Q: The target is the CMP domain of human DNA-binding protein SATB2: GLMIPVFCVVEQLDGSLEYDNREEHAEFVLVRKDVLFSQLVETALLALGYSHSSAAQAQGIIKLGRWNPLPLSYVTDAPDATVADMLQDVYHVVTLKIQLQS

The starting antibody Fv, numbered sequentially along each chain, is: VH: EVQLVESGGGLVQPGGSLRLSCAASGFDFSKFTMNWVRQAPGKGLEWVGEIKNRLESYTTHYAESVKGRFTISRDDSKNSLYLQMNSLKTEDTAVYYCARLLGNSFNDYLAASEQSPWGQGTTVTVSS VL: DIVMTQTPLSLSVTPGQPASISCKSSQSLLNKFGHQALNWVLQKPGQSPQRLIYEASYRSSGVPDRFSGSGSGTDFTLKISRVEAEDVGVYYCMQSKSPTTFGQGTKLEIK

A model of the two together, with the target as the first chain:
């Protein structure tokens, strides 16, 4: 089809009390194949209902098996690379881990 | 069947030019870094250079011994890799192989377990 | 460039006996993905090179299990548990963390 399901884990620091709490939101997000890979994090967050400013400021990493956690730039830095170019063959074993900025 | 086939080798005088071709089949050529490796008579393997795929802007890298004289290119629509050799020297005499080596790109490592083909080689002789 | 040094440069082995080849690199071969960017390649007489081992320790498809690779960082070893006549040829280590470089090669012969 025209979409790739991407497993997203979004972490948001809950500012409660004296200890660090992290709220995680884990969900598959359908992303169009022609979305630019550089826009993956923002696109996923908007689809999950986060604000435009939160989505624009967030940072993400690719988690893939026993590989090092990969900043998106380690996967590609080509400005025209799409989500399909990078993830079509591996989306079922990839987690996009997103850290919301405060 | 995964296959790489080189062609274009021959006899050329020092200072001359020659263009080698490599035809790929049996795998998605456009996804992978492609390499030229040479072997002078009785010597070991020497990497000549590489060309990355479209997602790394077809960036090329060359061994110092050939930089400025050799140019690697590819045509993904024809599944073909090329080596343009200019200002040839007698020390360029070798069998030239094209190869899909495990490079330093994300896609190369995703497919690391797949075959890593080498061609049969094409001979370049640079002699007066 | 990363310099790859193989020892020994030549081996003569009685059939059925083990063989071991060392490869040392001038820099760590652990790459940005967390993989060891070290491969072993065999060139049999009159043939094109063929990959035996990738990522230091994984056998390529069709490679007999008597071949094993080990090591990390800068020190790597290829072992053949029982050498057979078909194993003759030149063995190269090859790094691909930066511009690819090969070791000098180790020629394996049968006594």
């Amino acid at each position: 089809g025209l979409m790739i399901p991407v497993f997203c884990v979004v972490e948001q620091l809950d500012g409660s009390l004296e200890y660090d709490n992290r709220e995680e939101h884990a969900e598959f997000v359908l992303v169009r194949k022609d979305v630019l890979f550089s826009q993956l994090v923002e696109t996923a967050l908007l689809a999950l209902g986060y604000s435009h400013s939160s989505a624009a400021q967030a940072q993400g990493i690719i988690k893939l098996g026993r590989w090092n956690p990969l900043p998106l730039s380690y996967v590609t830095d080509a400005p025209d690379a799409t989500v399909a170019d990078m993830l079509q063959d591996v989306y079922h074993v990839v987690t996009l881990k997103i850290q919301l900025q405060s | 069947e995964v296959q790489l086939v080189e062609s274009g080798g021959g006899l050329v005088q020092p200072g001359g030019s020659l263009r080698l071709s490599c035809a790929a089949s049996g795998f998605d050529f456009s996804k992978f870094t492609m390499n030229w490796v040479r072997q002078a008579p009785g010597k070991g393997l020497e990497w000549v250079g590489e060309i990355k795929n479209r997602l790394e802007s077809y960036t090329t890298h060359y061994a110092e011994s050939v930089k400025g004289r050799f140019t690697i290119s590819r045509d993904d629509s024809k599944n073909s890799l090329y080596l343009q050799m200019n200002s040839l020297k007698t020390e360029d005499t070798a069998v030239y192989y094209c190869a899909r080596l495990l490079g330093n790109s994300f896609n190369d490592y995703l497919a690391a377990s797949e075959q890593s083909p080498w061609g049969q080689g094409t001979t370049v002789t640079v002699s007066s | 460039d990363i310099v790859m040094t193989q020892t020994p440069l030549s081996l003569s082995v009685t059939p059925g006996q083990p063989a071991s080849i060392s490869c040392k690199s001038s820099q760590s071969l652990l790459n940005k993905f967390g993989h060891q960017a070290l491969n072993w390649v065999l060139q049999k007489p009159g043939q094109s090179p063929q990959r035996l081992i990738y990522e230091a320790s994984y056998r390529s498809s069709g490679v007999p299990d008597r071949f094993s690779g080990s090591g990390s960082g800068t020190d790597f070893t290829l072992k053949i548990s029982r050498v057979e006549a078909e194993d003759v040829g030149v063995y190269y280590c090859m790094q691909s963390k930066s511009p690819t470089t090969f070791g000098q090669g180790t020629k394996l012969e049968i006594k």

A: Every structure and binding effect discussed here is computed rather than measured.

Q: The first candidate mutates VH Arg54 to Asn and VL His35 to Met. The arginine forms salt bridges with target Asp80 and Asp85, while the histidine touches and hydrogen-bonds to target Trp67. Is this a weaker or stronger partner?

A: Apparently neither, by prediction, so the starting design remains the reference, our running best. VH Asn54 loses the bridges, and VL Met35 keeps only the packing. Other contacts loosen too, but VL Glu55 and Tyr58 engage target Arg66, perhaps compensating.

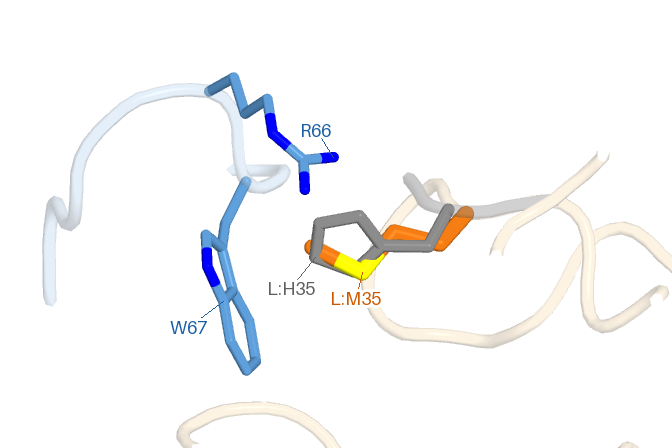
VL His35 to Met beside target Arg66 and Trp67, with the old side chain gray, the new orange and the target blue. Throughout, dashed lines are the polar contacts of just the one model drawn; some don't hold up in repeat predictions, and the text doesn't count them.

Q: How does binding shift, if at all, with VH Phe29 to Ile and VL Ser60 to Ala? Neither original residue has a lasting hold on the target.

A: Predicted binding doesn't shift appreciably, and the reference stays. The replacements make no steady contact either, which probably explains the tolerance.

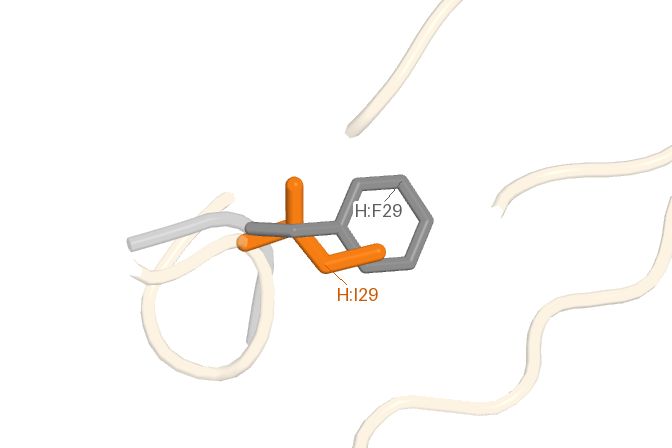
VH Phe29 to Ile, with no target residue near enough to draw.

Q: Do VH Asn53 to Tyr and VL Phe33 to Tyr improve binding, or are they a liability? The asparagine has no stable contact. The phenylalanine rests against target Trp67 and Leu70 and bonds backbone to backbone with Asn68.

A: They slightly improve predicted binding, making this the reference. VL Tyr33 keeps those contacts, leans on target Tyr74 and hydrogen-bonds to its backbone. That may help, though VH Tyr53, still without a target partner, could contribute indirectly.

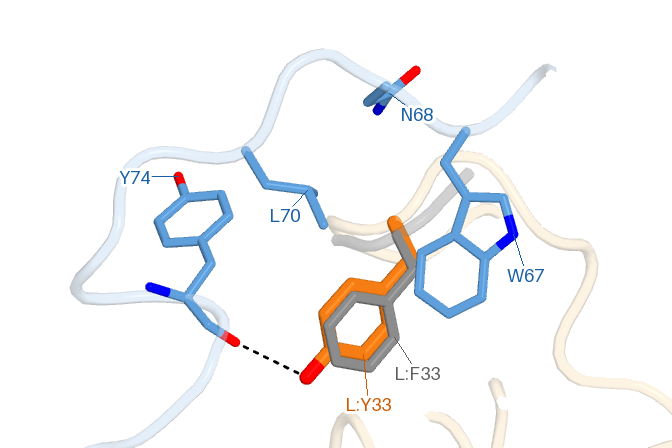
VL Phe33 to Tyr among target Trp67, Asn68, Leu70 and Tyr74.

Q: Next come VH Tyr109 to Met, VL Tyr33 back to Phe and VL His35 to Val. All the outgoing rings touch target Trp67. Is this partner weaker or stronger?

A: Slightly stronger, the prediction suggests, and all three carry forward. VH Met109 still meets target Trp67, VL Val35 only grazes it, and VL Phe33 gives up target Tyr74. VH Leu110 now reaches target Leu64, so smaller side chains may let this hydrophobic patch settle closer.

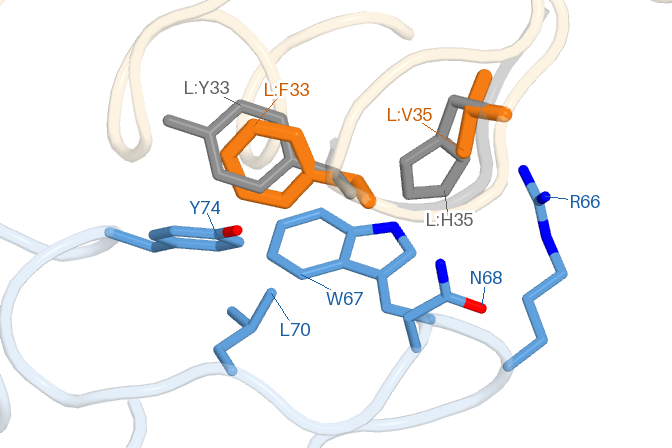
VL Tyr33 to Phe and His35 to Val near target Arg66, Trp67, Leu70 and Tyr74.

Q: Does binding shift with VH Asp28 to Ser, VL Phe33 to Tyr and VL Val35 to Ile? The aspartate lacks steady contact, the phenylalanine lies on target Trp67 and Leu70, and the valine skims Trp67.

A: It holds level in the prediction, so the reference stands. VL Ile35 packs against target Arg66 and Trp67, while VH Ser28 and VL Tyr33 add nothing. VH Phe106 loses target Leu64, possibly cancelling the extra packing.

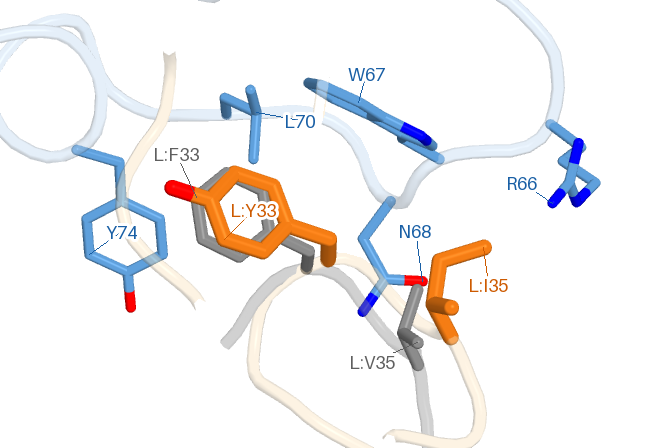
VL Phe33 to Tyr and Val35 to Ile near target Arg66, Trp67, Leu70 and Tyr74.

Q: Suppose VH Asp28 to Ser and VL Phe33 to Tyr come instead with VH Gly103 to Ser, another position without steady contact. Improvement or liability?

A: Neither; the computed effect is neutral, and nothing is kept. The serines don't engage the target. VL Tyr33 bonds to target Tyr74's backbone, but VH Phe106 again leaves target Leu64, perhaps an even trade.

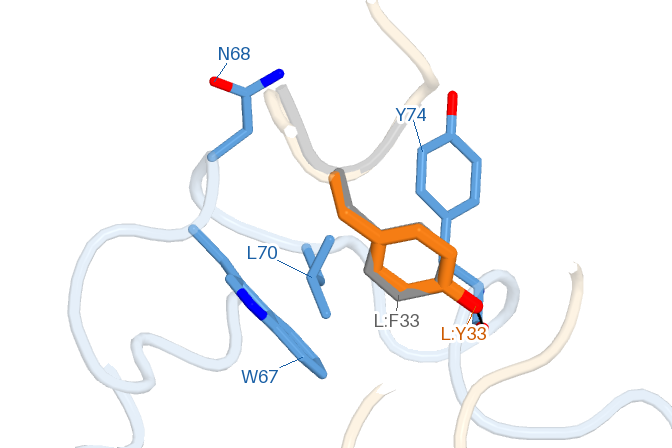
VL Phe33 to Tyr beside target Trp67, Asn68, Leu70 and Tyr74.

Q: Is the partner weaker or stronger when VL Phe33 to Tyr, against target Trp67 and Leu70, accompanies VH Phe29 to Ile, away from the interface?

A: Apparently neither, as modelled, leaving the reference unchanged. VH Ile29 stays clear, and the tyrosine bonds to target Tyr74's backbone. Losses may offset that: VH Ser57's hydrogen bond to target Asp77 and VH Leu110's contact with target Leu64.

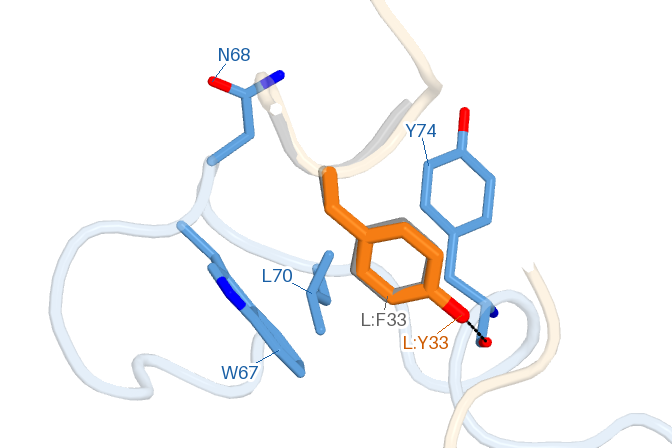
VL Phe33 to Tyr, shown with target Trp67, Asn68, Leu70 and Tyr74.

Q: How does binding shift if the same VL Phe33 to Tyr joins VH Ser113 to Gly, where the serine has no regular target partner?

A: No real shift is predicted, and the reference holds. Neither replacement adds a contact. VL Lys32 gains a bond to target Tyr74's backbone, perhaps balancing the contacts VH Arg54 and Leu55 lose with target Asp80, Thr76 and Met86.

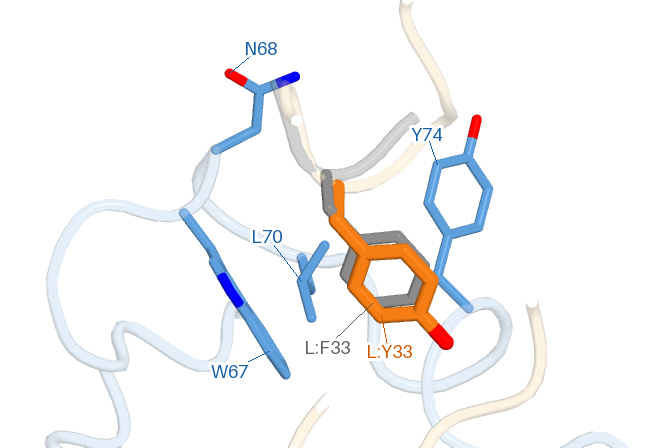
Target Trp67, Asn68, Leu70 and Tyr74 around VL Phe33 to Tyr.

Q: Do VH Glu56 to Asn and VH Ser105 to Asp help or hurt? The glutamate sits near target Asp77, also negative, and the serine makes no lasting contact.

A: Neither, by prediction, so both are dropped. VH Asn56 brushes target Val75, Thr76 and Asp77, and VH Asp105 finds no partner. The like-charge pairing may cost little to begin with.

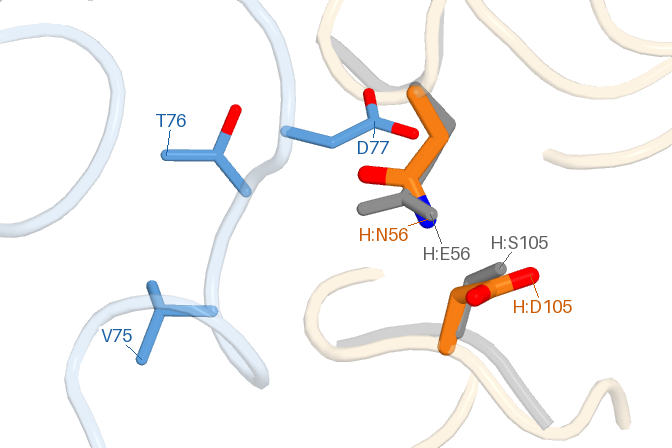
VH Glu56 to Asn and Ser105 to Asp, with target Val75, Thr76 and Asp77.

Q: Consider VH Leu55 to Ser, Ser57 to Asn and Phe106 to Tyr. On the target, the leucine covers Ala81, Asp85 and Met86, the serine bonds to Asp77, and the phenylalanine nestles among Leu64, Trp67, Leu70, Val75 and Met86. Weaker or stronger?

A: Slightly stronger, as computed, giving a new reference. VH Ser55 retains target Met86 and a backbone hydrogen bond to Thr76. VH Asn57 keeps target Asp77 and adds Ala78. VH Tyr106 trades target Leu70 for a hydrogen bond to Met86's backbone. These polar groups may suit the patch's edge, but none earns credit alone.

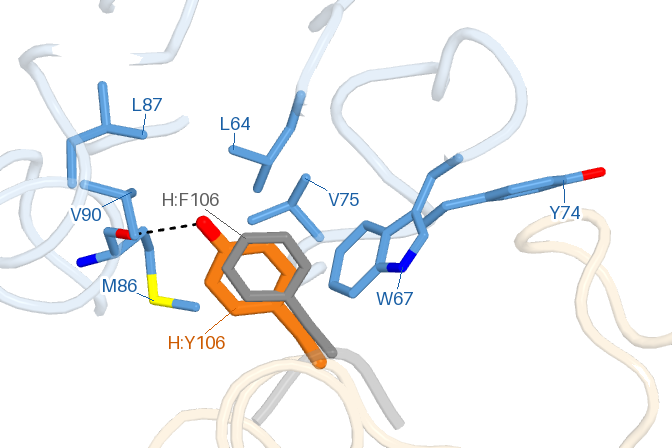
VH Phe106 to Tyr amid target Leu64, Trp67, Val75, Met86 and Val90.

Q: Does binding shift with VH Asn107 to Phe, VL Phe33 to Tyr and VL Ser60 to Ala? The asparagine hardly reaches target Met86, the phenylalanine meets target Trp67 and Leu70, and the serine is unengaged.

A: Predicted binding stays about level, so none is retained. VH Phe107 settles against target Met86 and the VL mutations add nothing. The contacts don't explain why the added packing brings no gain.

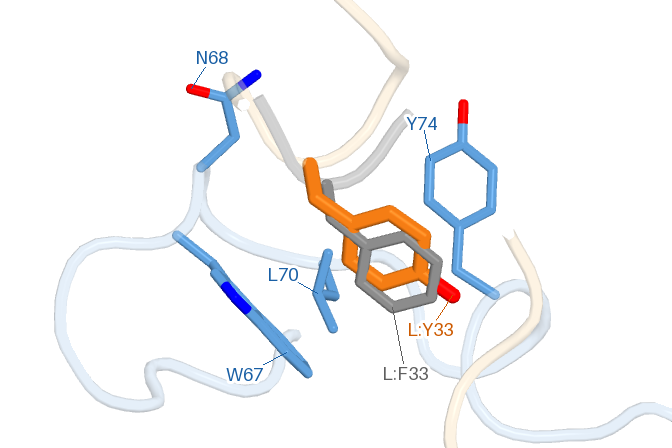
VL Phe33 to Tyr next to target Trp67, Asn68, Leu70 and Tyr74.

Q: Is VH Tyr106 to Phe with VL Phe33 to Tyr an improvement or a liability? Both existing rings touch target Trp67, and VH Tyr106 bonds to target Met86's backbone.

A: Neither; it is modelled as neutral, and the reference remains. VH Phe106 exchanges that bond for target Leu70, plausibly a fair swap. VL Tyr33 adds nothing, and VH Lys31 loses its salt bridge to target Asp89.

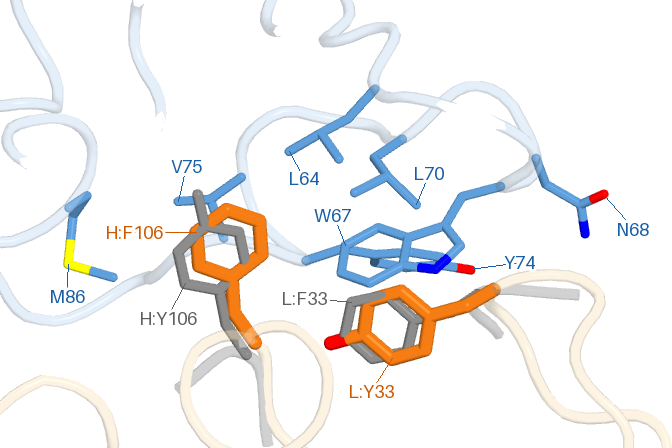
VH Tyr106 to Phe and VL Phe33 to Tyr around target Leu64, Trp67, Leu70 and Met86.

Q: Now take VH Asn57 to Leu, VL Gly34 to Leu and VL Glu55 to Lys. On the target, the asparagine contacts Asp77 and Ala78, the glycine grazes Asn68, and the glutamate pairs with Arg66. Weaker or stronger?

A: Far weaker, the prediction indicates, so the reference stays. The antibody has no reliable placement, leaving new contacts unknown. Plausibly VL Lys55 repels target Arg66, VL Leu34 crowds its loop, and VH Leu57 forfeits a hydrogen bond, but the blame can't be divided.

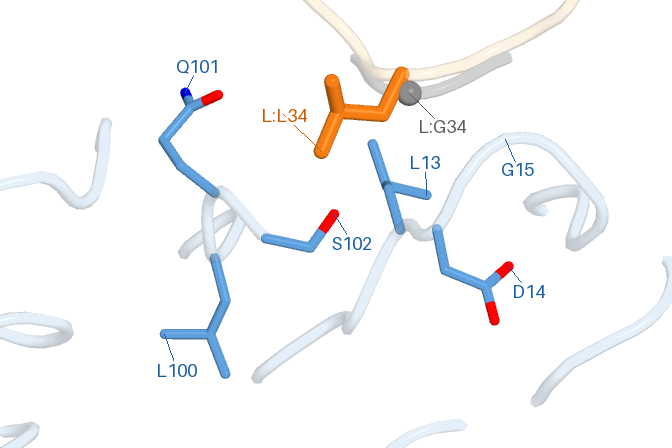
VL Gly34 to Leu, with the reference overlaid on the candidate's pose, near target Leu13 through Gly15 and Leu100 through Ser102.

Q: How does binding shift with VH Tyr106 to Phe and VH Asn107 to Phe? The tyrosine sits in the hydrophobic patch, bonded to target Met86's backbone, and the asparagine just brushes Met86.

A: Predicted binding shifts plainly upward, and this becomes the reference. VH Phe106 regains target Leu70 while giving up the bond, and both rings press on target Met86, whose flexible side chain suits aromatic neighbors. Each mutation appears in an earlier neutral candidate, so they may cooperate, though VL Tyr33 could be masking their effects there.

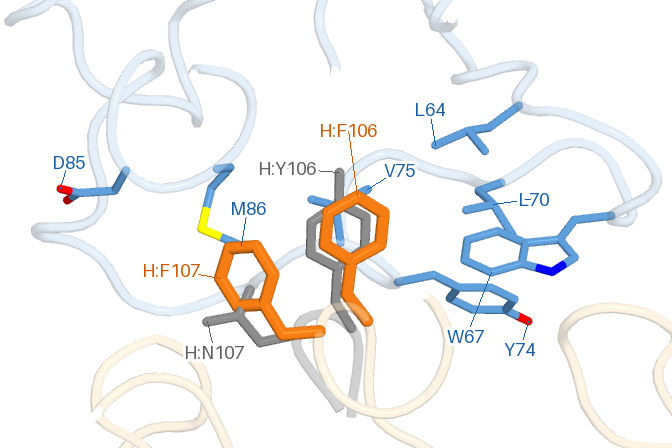
VH Tyr106 to Phe and Asn107 to Phe with target Leu64, Trp67, Leu70, Val75 and Met86.

Q: Which design is best overall?

A: That one, predicted to bind far better than the start. It carries VH Tyr53, Ser55, Asn57, Phe107 and Met109, plus VL Val35: VH: EVQLVESGGGLVQPGGSLRLSCAASGFDFSKFTMNWVRQAPGKGLEWVGEIKYRSENYTTHYAESVKGRFTISRDDSKNSLYLQMNSLKTEDTAVYYCARLLGNSFFDMLAASEQSPWGQGTTVTVSS VL: DIVMTQTPLSLSVTPGQPASISCKSSQSLLNKFGVQALNWVLQKPGQSPQRLIYEASYRSSGVPDRFSGSGSGTDFTLKISRVEAEDVGVYYCMQSKSPTTFGQGTKLEIK

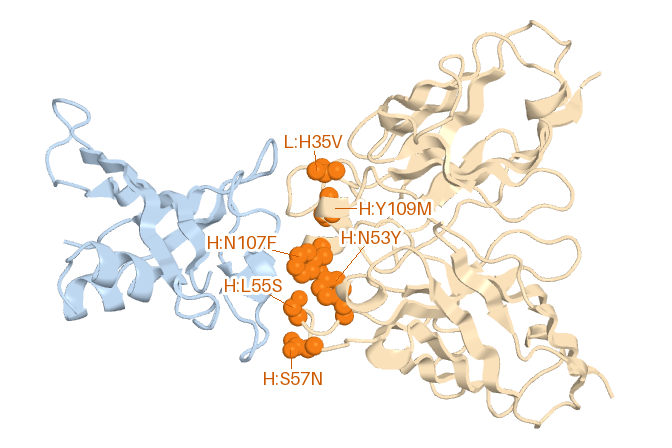
The final complex, with the target pale blue, the binder pale orange and side chains differing from the start as orange spheres.

Q: What does this target want from a binder?

A: The predictions favor hydrophobic cover over target Leu64, Trp67, Leu70, Val75 and Met86: phenylalanines at VH 106, VH 107 and VL 33, supported by VH Met109 and Leu110.

Around that core they favor complementary charges, with VH Lys31 facing target Asp89, VH Arg54 facing target Asp80 and Asp85, and VL Glu55 facing target Arg66, although one candidate loses VH Arg54 without net cost. Small polar VH Ser55 and Asn57 suit the target loop at Thr76 and Asp77, while the backbone of VL Lys32 and Phe33 holds target Asn68.

They give little reason to mutate non-contacting positions, and show no consistent reward for a hydroxyl at VL 33. Above all, they disfavor combining a positive charge at VL 55, bulk at VL 34 and a nonpolar side chain at VH 57.